# A minibinder against a Penaeus AlkB-like protein

The starting design was a 90-residue minibinder that laid its first strand alongside a strand of its target, the putative alpha-ketoglutarate-dependent dioxygenase alkB-like 6, isoform X2, from Penaeus.

The target sequence, possibly a single domain: MDRQCVKLTQSLCPQWLQHQMDRITGLGVFGEKKPNHVLVNEYLPGQGIMPHEDGPLFYPTITTISLGGPCQLNLYRPHTSMQNHSEEQDEGTENGEQNGEENSNNLEYDLEARYVGSLLLEARSLLVLQEDLYVTFLHGIEETKQDVVTDRILNLGSCTVNVGDTVERSTRISLTIRHVPRVIKAKLLLGKNRR

The starting binder: MKSLEIFFFEDGYPVFRPVDEDGGIRSPSDSNAALIIFRKGDDIILRFPPDENEESVREKVKEIRKKNPELELLAVFLLENGEAYVYDNF

The two are predicted to dock like this:
């Protein structure tokens, strides 16, 4: 009956998570801001995420704690600023009538040509992507069950592996900790969508 | 891929927002989500339970602790039919 009273007297942020967010704040990577957002992802072997940028809604720093199994985070140069000489045609010829198959092939070829390297994210590591790496570059994780260690791993000197090793994927949990400016709680709660 | 998005506010009451398997963001009002957090010594272990209602999550926590008695439950985040709960024991 008095479950409301218990909720009002208890912290809703687990102490462990608050401690991690405080440690990251202490690194100064958010300037004078404090992280107020956590995205928890679970990656099973064979799961990944397509190359992307996190977008303009966040303070331009990504911090990610990795738990469990390792993965490789791939980095790619941007596509969009090359309208006149990109692997895509210019806007005038690219309108909505382009073949979807052609766009898929151009995207895959485009990404391979724009690949710059990878970061090996080992258990209990902290990744920080700031500035140009946040606002300009794309990052993604391939849908594979294992990764081959290559000399394109930019943080190899901080890792426990050697070029040529095969690293098996296992379940990975990521805690991506960011700052969302001007978040309004009511806006997040609005929009009860009835079927 | 399972995901849970958590926003923290100065009032101490976070908002949970489930994320689609393809990265789309959903409204919490008609969504379910759950996340179980354990400590094993110096390690933190997180589990997304398969069924996201209070009764099923309680059973899952009991099952995990029975098989792994060394685990200390730190928290359960539960979003059930638009209502958010945080438990520090179960």
């Amino acid at each position: 009956m008095d479950r409301q009273c218990v909720k009002l007297t208890q912290s809703l942020c687990p102490q462990w998570l608050q401690h991690q967010m405080d440690r990251i704040t202490g690194l100064g990577v958010f300037g004078e801001k404090k992280p107020n957002h956590v995205l928890v992802n679970e990656y099973l072997p064979g799961q990944g995420i397509m190359p992307h940028e996190d977008g303009p809604l966040f303070y331009p720093t990504i911090t990610t704690i990795s738990l469990g199994g390792p993965c490789q985070l791939n980095l790619y140069r941007p596509h969009t600023s090359m309208q006149n000489h990109s692997e895509e045609q210019d806007e005038g010829t690219e309108n909505g009538e382009q073949n979807g198959e052609e766009n898929s092939n151009n995207l895959e070829y485009d990404l391979e040509a724009r690949y710059v390297g990878s970061l090996l994210l080992e258990a209990r590591s902290l990744l920080v992507l700031q500035e140009d790496l946040y606002v300009t570059f794309l990052h993604g994780i391939e849908e594979t069950k294992q990764d081959v260690v290559t000399d394109r791993i930019l943080n190899l000197g901080s890792c426990t592996v050697n070029v040529g090793d095969t690293v098996e994927r296992s379940t990975r949990i990521s805690l991506t900790i960011r700052h969302v400016p001007r978040v309004i709680k009511a806006k997040l709660l609005l929009g009860k969508n009835r079927r | 891929m399972k995901s849970l998005e958590i926003f923290f506010f100065e009032d101490g009451y976070p908002v949970f927002r489930p994320v689609d398997e393809d990265g789309g963001i959903r409204s919490p009002s008609d969504s379910n989500a759950a996340l179980i957090i354990f400590r094993k010594g110096d390690d933190i272990i997180l589990r997304f339970p398969p069924d996201e209602n209070e009764e099923s999550v309680r059973e899952k926590v009991k099952e995990i602790r029975k098989k792994n008695p060394e685990l200390e439950l730190l928290a359960v985040f539960l979003l059930e039919n638009g209502e958010a709960y945080v438990y520090d024991n179960f």

Binder residues 2, 4, 6 and 8 made backbone hydrogen bonds with target Glu42, Val40, Val38 and Asn36. Nearby, binder Phe7, Phe9 and Val15 gathered around target Leu188, while later strands reached target Trp16 and Ile173. Every structure and binding effect here was a model's prediction, presumably a reasonable guess, and none was measured.

## p.Phe48Ile

Binder Phe48, in a loop, rested against target Val40 and Glu42. Once p.Phe48Ile was introduced, the binder was predicted to bind more weakly. Isoleucine kept only Val40, and new contacts elsewhere with target Arg3 did not compensate. The ring's longer reach probably mattered.

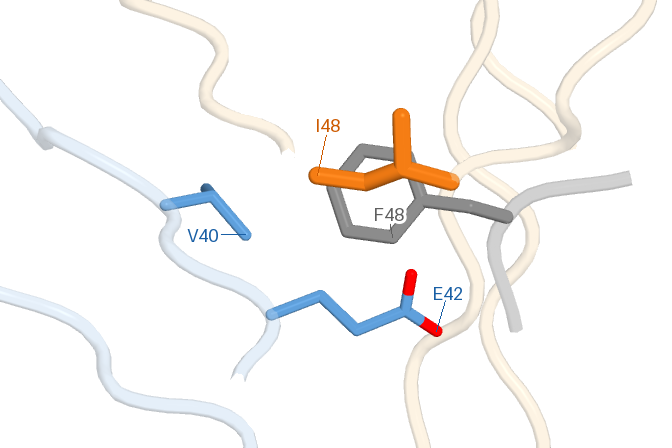
The p.Phe48Ile site with target Val40 and Glu42, showing the old side chain in gray, the new in orange and target residues in blue. Here and below, any dashes link polar atoms that lie close in one sampled model; the text goes by what most predictions agree on, which may be fewer bonds.

## p.Phe7Gln

Binder Phe7, on the first strand, touched target His37, Val183 and Leu188. For the p.Phe7Gln mutant, predicted binding was weaker than that of the best design so far. Glutamine kept Val183 and hydrogen-bonded to the backbone of target Asn36, but the pose moved and neighboring contacts loosened. A polar amide apparently could not replace the ring in this largely greasy patch.

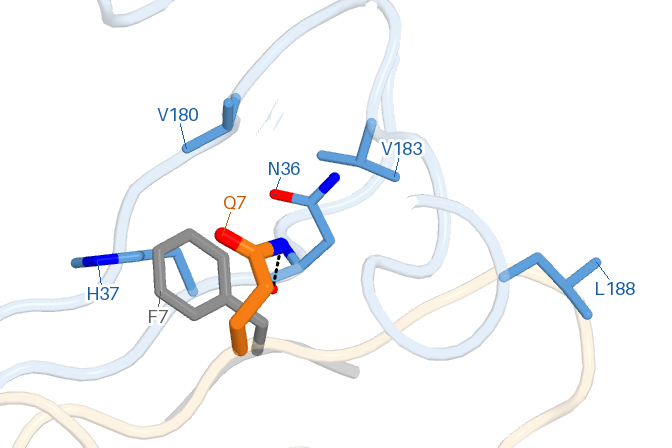
The p.Phe7Gln site with target Asn36, His37, Val180, Val183 and Leu188.

## p.Pro14Val

Binder Pro14 sat in a loop against target Leu12. The prediction for p.Pro14Val was essentially no change, and the starting design stayed. Valine, also compact and nonpolar, held the same contact, although binder Tyr13 and Val15 let go of target Lys185.

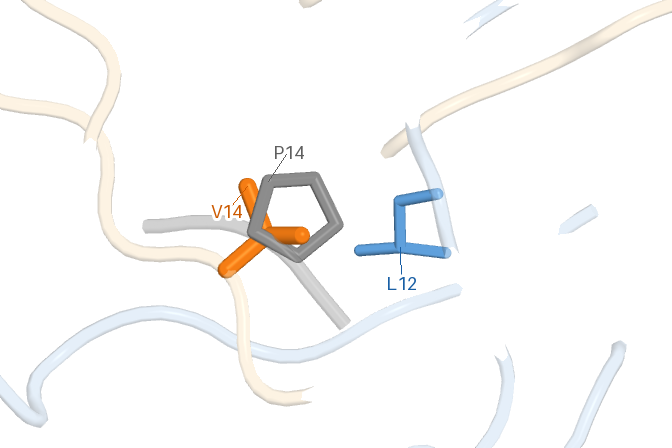
The p.Pro14Val site with target Leu12.

## p.Ser3His + p.Pro14Trp

Binder Ser3 hydrogen-bonded to target Asn41, and binder Pro14 touched target Leu12. I'd call p.Ser3His + p.Pro14Trp a heavy loser for predicted binding. The mutant could not be placed reliably on the target. Both replacements added bulk, and either might have caused crowding.

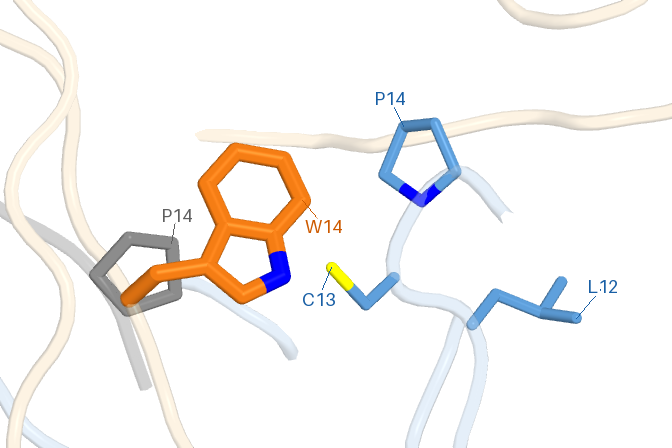
The p.Pro14Trp site with target Leu12, Cys13 and Pro14.

## p.Leu35Ser

Binder Leu35, on the third strand, leaned on target Val40. With p.Leu35Ser, predicted binding became far weaker, and no trustworthy arrangement emerged. Small, polar serine presumably removed hydrophobic cover from the strand pairing, or unsettled the binder's own fold.

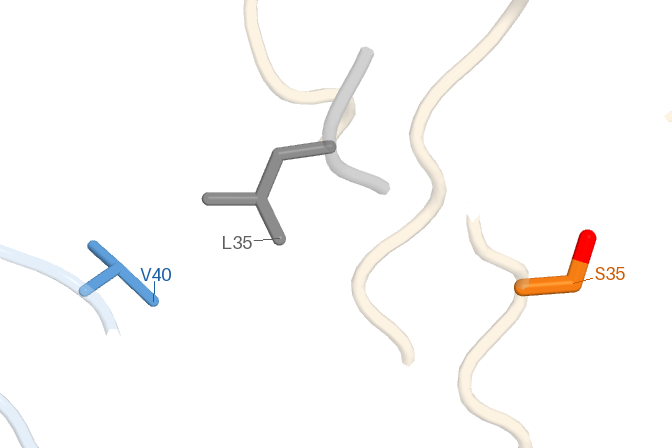
The p.Leu35Ser mutant laid onto the earlier design's pose, with target Val40.

## p.Leu46Met

Binder Leu46, on the fourth strand, touched target Ile173. The p.Leu46Met mutant was predicted to bind more strongly and became the best design so far. Methionine reached both Ile173 and Leu175 of the target, and binder Ile44 gained target Leu67. A longer, flexible side chain seemed to fit this hydrophobic sheet face better.

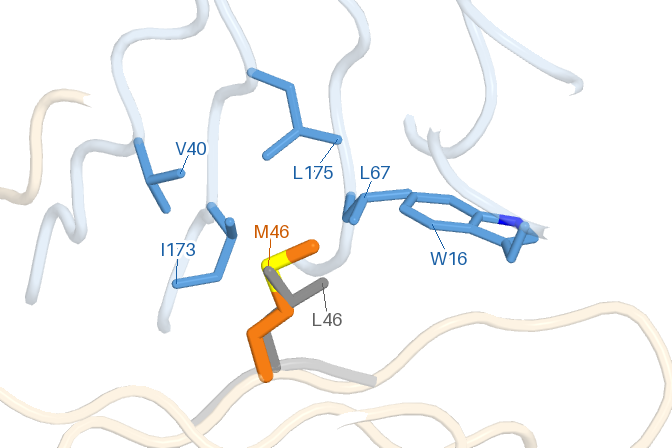
The p.Leu46Met site with target Trp16, Val40, Leu67, Ile173 and Leu175.

## p.Phe8Leu + p.Asp88Glu

Binder Phe8 contacted target Cys13, Leu17, Met21, Asn36 and Val38, while binder Asp88 touched target Leu8. The computed verdict on p.Phe8Leu + p.Asp88Glu was an improvement, and both were carried forward. Leucine gave up Leu17 and Val38 but kept the backbone bond to Asn36, while glutamate only grazed target Leu12 and Pro14.

In the shifted pose, binder Gly12 made a backbone hydrogen bond with target Cys13, and binder Phe48 reached target Ile173. That reseating may explain the gain, though neither replacement could be credited alone.

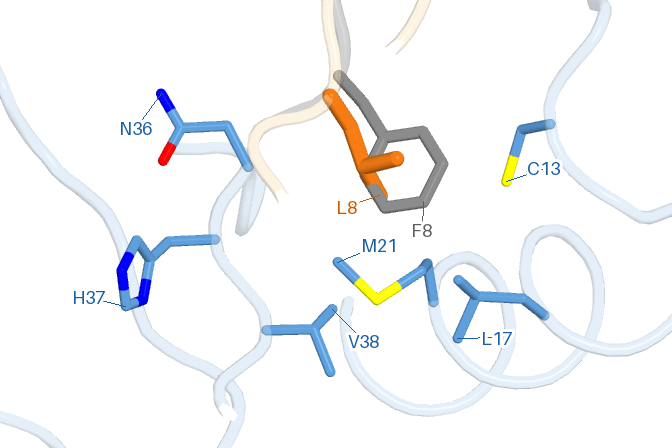
The p.Phe8Leu site with target Cys13, Leu17, Met21, Asn36, His37 and Val38.

## p.Leu4Val + p.Arg26Glu

Binder Leu4 paired through its backbone with target Val40, and binder Arg26 lay against target Leu39. I'd call p.Leu4Val + p.Arg26Glu a loser for predicted binding. Valine kept the pairing and added packing on Val40, while glutamate formed a salt bridge with target Lys187. However, the pose moved and binder Glu5 lost its packing on target His37, which perhaps outweighed those gains.

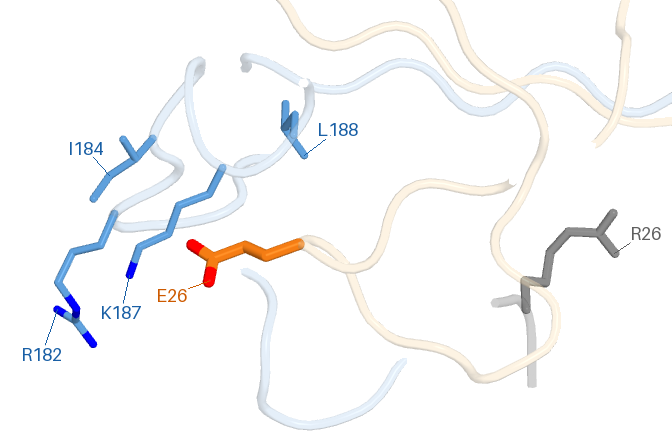
The p.Arg26Glu site, with the old binder laid onto the new pose, beside target Arg182, Ile184, Lys187 and Leu188.

## p.Asp11Phe + p.Tyr13Val

In the binder's first hairpin loop, Asp11 had no stable partner at this stage, and Tyr13 touched target Leu12. Once p.Asp11Phe + p.Tyr13Val was introduced, modelled binding became much weaker. Phenylalanine merely brushed target Gln10, valine held nothing steadily, and binder Val15 left target Leu188 as the pose shifted. The new ring apparently did not make up for the lost one.

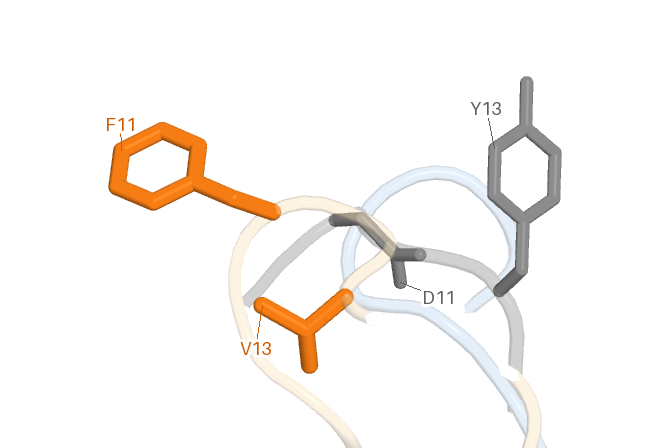
The p.Asp11Phe + p.Tyr13Val sites, with the old binder laid onto the new pose and no target residue near enough to draw.

## p.Lys2Phe + p.Pro14Lys

Binder Lys2 made a backbone bond with target Glu42, and binder Pro14 still touched target Leu12. For p.Lys2Phe + p.Pro14Lys, expected binding fell far below that of the best design so far. No dependable complex was found. Removing a positive charge near Glu42 or adding one beside Leu12 could each have hurt.

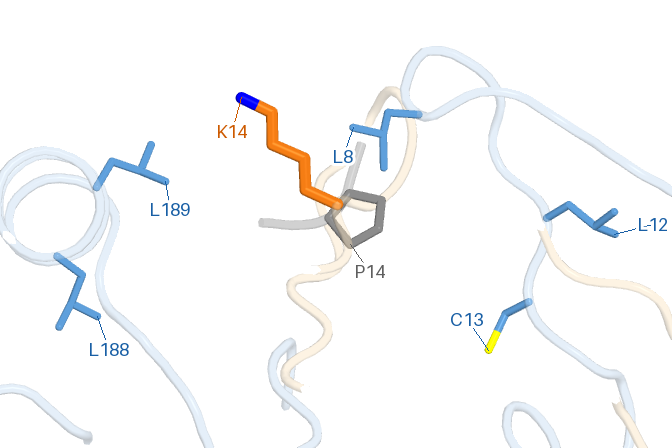
The p.Pro14Lys site with target Leu8, Leu12, Cys13, Leu188 and Leu189.

## p.Phe7Thr

Binder Phe7 now rested on target His37. The prediction for p.Phe7Thr was a large regression. Threonine touched target Val183 instead, binder Phe9 and Val15 both lost target Leu188, and binder Gly12 lost its backbone bond. As with glutamine, removing the ring seemed to loosen its surroundings.

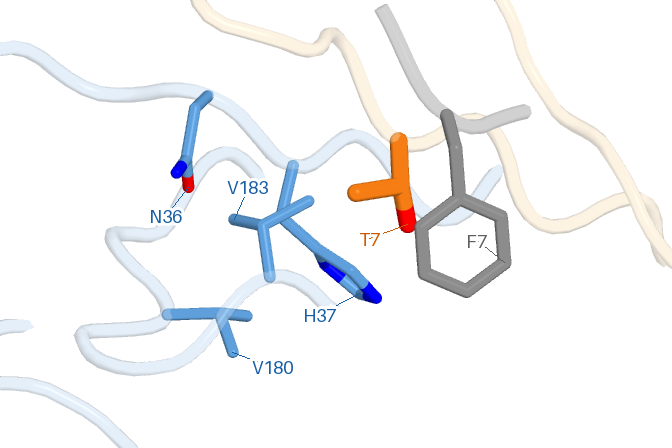
The p.Phe7Thr site with target Asn36, His37, Val180 and Val183.

## p.Gly12Ala + p.Tyr85Leu

Binder Gly12 bonded to the backbone of target Cys13, while binder Tyr85, on the sixth strand, had no lasting contact. I'd call p.Gly12Ala + p.Tyr85Leu a major loser for predicted binding. Leucine found target Arg3 and Val6 in a shifted pose, but alanine lost the bond and binder Phe48 left target Ile173. The turn may need glycine's backbone freedom, though this pair could not prove it.

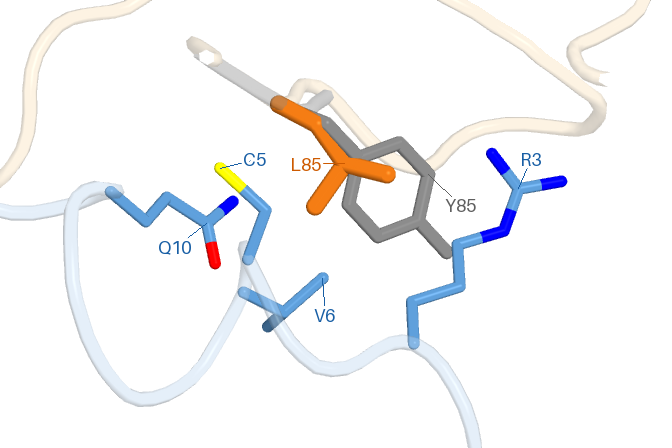
The p.Tyr85Leu site, with the old binder laid onto the new pose, beside target Arg3, Cys5, Val6 and Gln10.

## p.Pro28Arg + p.Ile37Val

Neither binder Pro28, in a loop, nor binder Ile37, on the third strand, touched the target consistently. With p.Pro28Arg + p.Ile37Val, the binder was predicted to bind more tightly, and both replacements were kept. The pose adjusted, with arginine against target Gln4 and valine against target Trp16. Arginine's reach or a closer fit around the smaller valine might have helped.

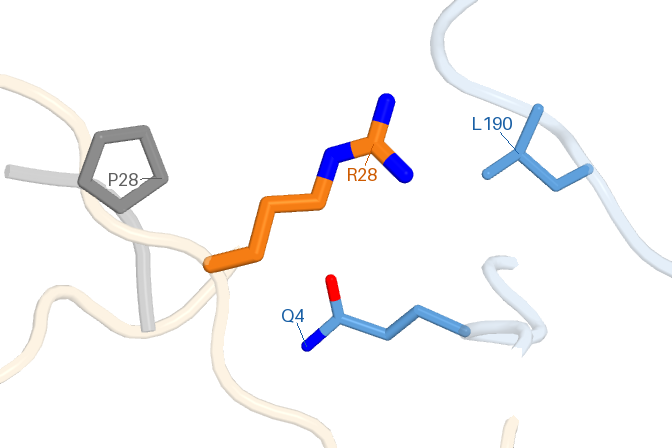
The p.Pro28Arg site with target Gln4 and Leu190.

## p.Arg47Lys + p.Asn89Ser

Binder Arg47, on the fourth strand, and Asn89, near the chain's end, lacked stable target contacts. For p.Arg47Lys + p.Asn89Ser, predicted binding was on par with the best design so far, which was retained. Neither new residue engaged the target, probably explaining the tolerance.

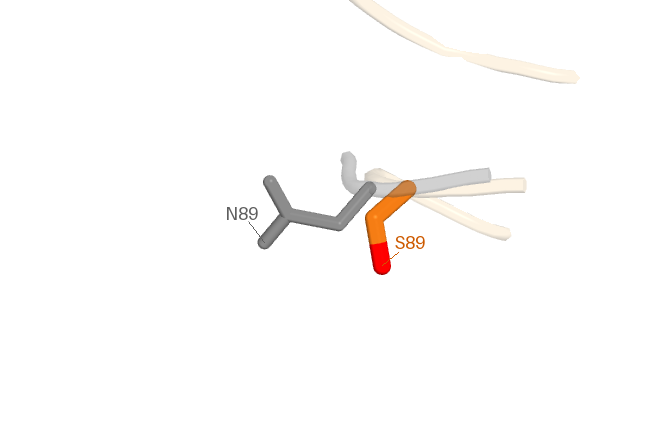
The p.Asn89Ser site, with no target residue near enough to draw.

## p.Met46Ala

Binder Met46 by now contacted target Trp16, Ile173 and Leu175. The computed result for p.Met46Ala was a steep regression. Alanine kept only Ile173, the pose moved, and binder Phe7 and Phe9 lost target Val183. Methionine, leucine and alanine together suggested that this site rewards hydrophobic reach.

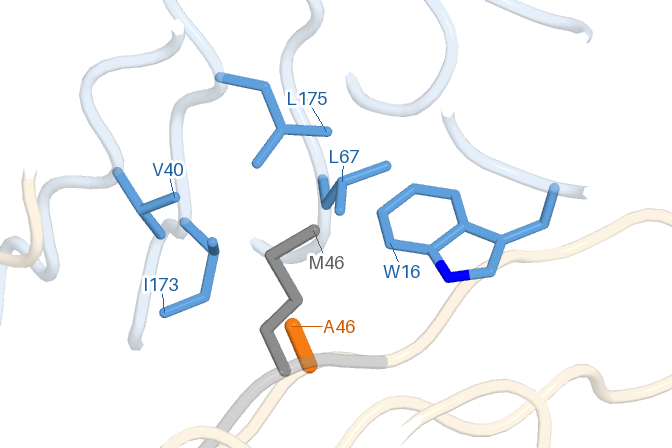
The p.Met46Ala site with target Trp16, Val40, Leu67, Ile173 and Leu175.

## p.Ile45Val

Binder Ile45, on the fourth strand, made no persistent target contact. I'd call p.Ile45Val neutral for predicted binding, and it was not adopted. Valine made none either, so trimming one carbon likely mattered little.

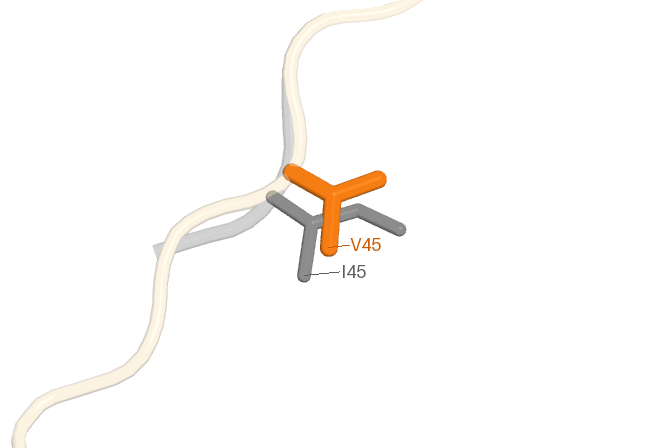
The p.Ile45Val site, with no target residue near enough to draw.

## p.Phe7Thr + p.Asn89Ser

Binder Phe7 again touched target His37, Val183 and Leu188, while binder Asn89 had no steady partner. Once p.Phe7Thr + p.Asn89Ser was introduced, predicted binding became far weaker. Threonine only skimmed target Asn36 and His37, and serine stayed unengaged. The pose shifted, and binder Asp11 and Tyr13 lost their bonds to target Lys185. Threonine was the likely cause, having been costly alone, whereas serine had appeared in a neutral pair.

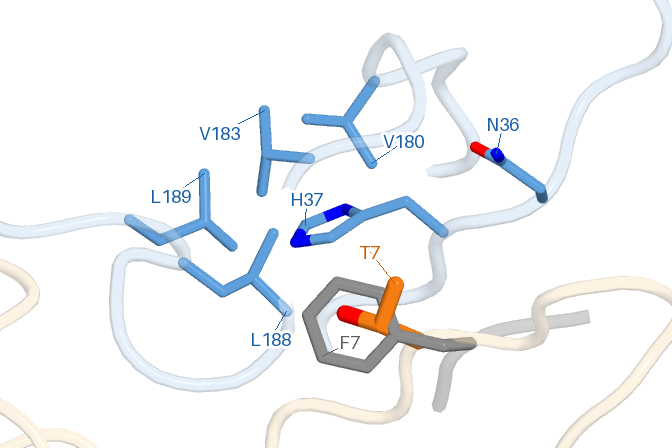
The p.Phe7Thr site with target Asn36, His37, Val180, Val183, Leu188 and Leu189.

## p.Phe8Leu + p.Pro28Arg + p.Ile37Val + p.Leu46Met + p.Asp88Glu

The best design overall carried these replacements. It was predicted to bind far better than the start, with a confidently modelled interface.

Its sequence: MKSLEIFLFEDGYPVFRPVDEDGGIRSRSDSNAALIVFRKGDDIIMRFPPDENEESVREKVKEIRKKNPELELLAVFLLENGEAYVYENF

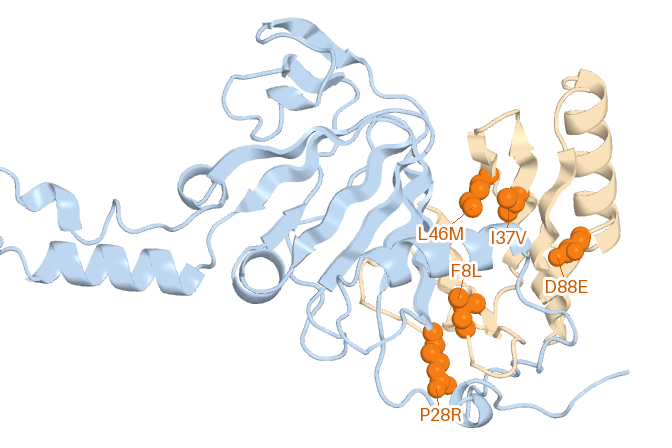
The whole final complex, with the target pale blue, the binder pale orange and side chains that differ from the start as orange spheres.

So what did this target want? The predictions favored a binder strand paired along target Asn36 to Glu42, with hydrophobic side chains around it. At binder position 7, they favored an aromatic ring against target His37, Val183 and Leu188. At position 46, they favored methionine's reach toward target Trp16, Ile173 and Leu175. Binder Leu35 and Phe48 covered target Val40, and both were best left in place.

Less certainly, because the evidence came largely from paired replacements, the predictions favored binder Leu8, Arg28, Val37 and Glu88. They also supported keeping Gly12, Tyr13 and a compact nonpolar residue at 14 against target Leu12 and Cys13. Binder positions 45, 47 and 89 tolerated conservative changes.

The predictions argued against polar replacements at binder positions 7 and 35, and against shrinking 46 or 48. A new salt bridge or hydrogen bond was no guarantee of better predicted binding when existing packing was lost.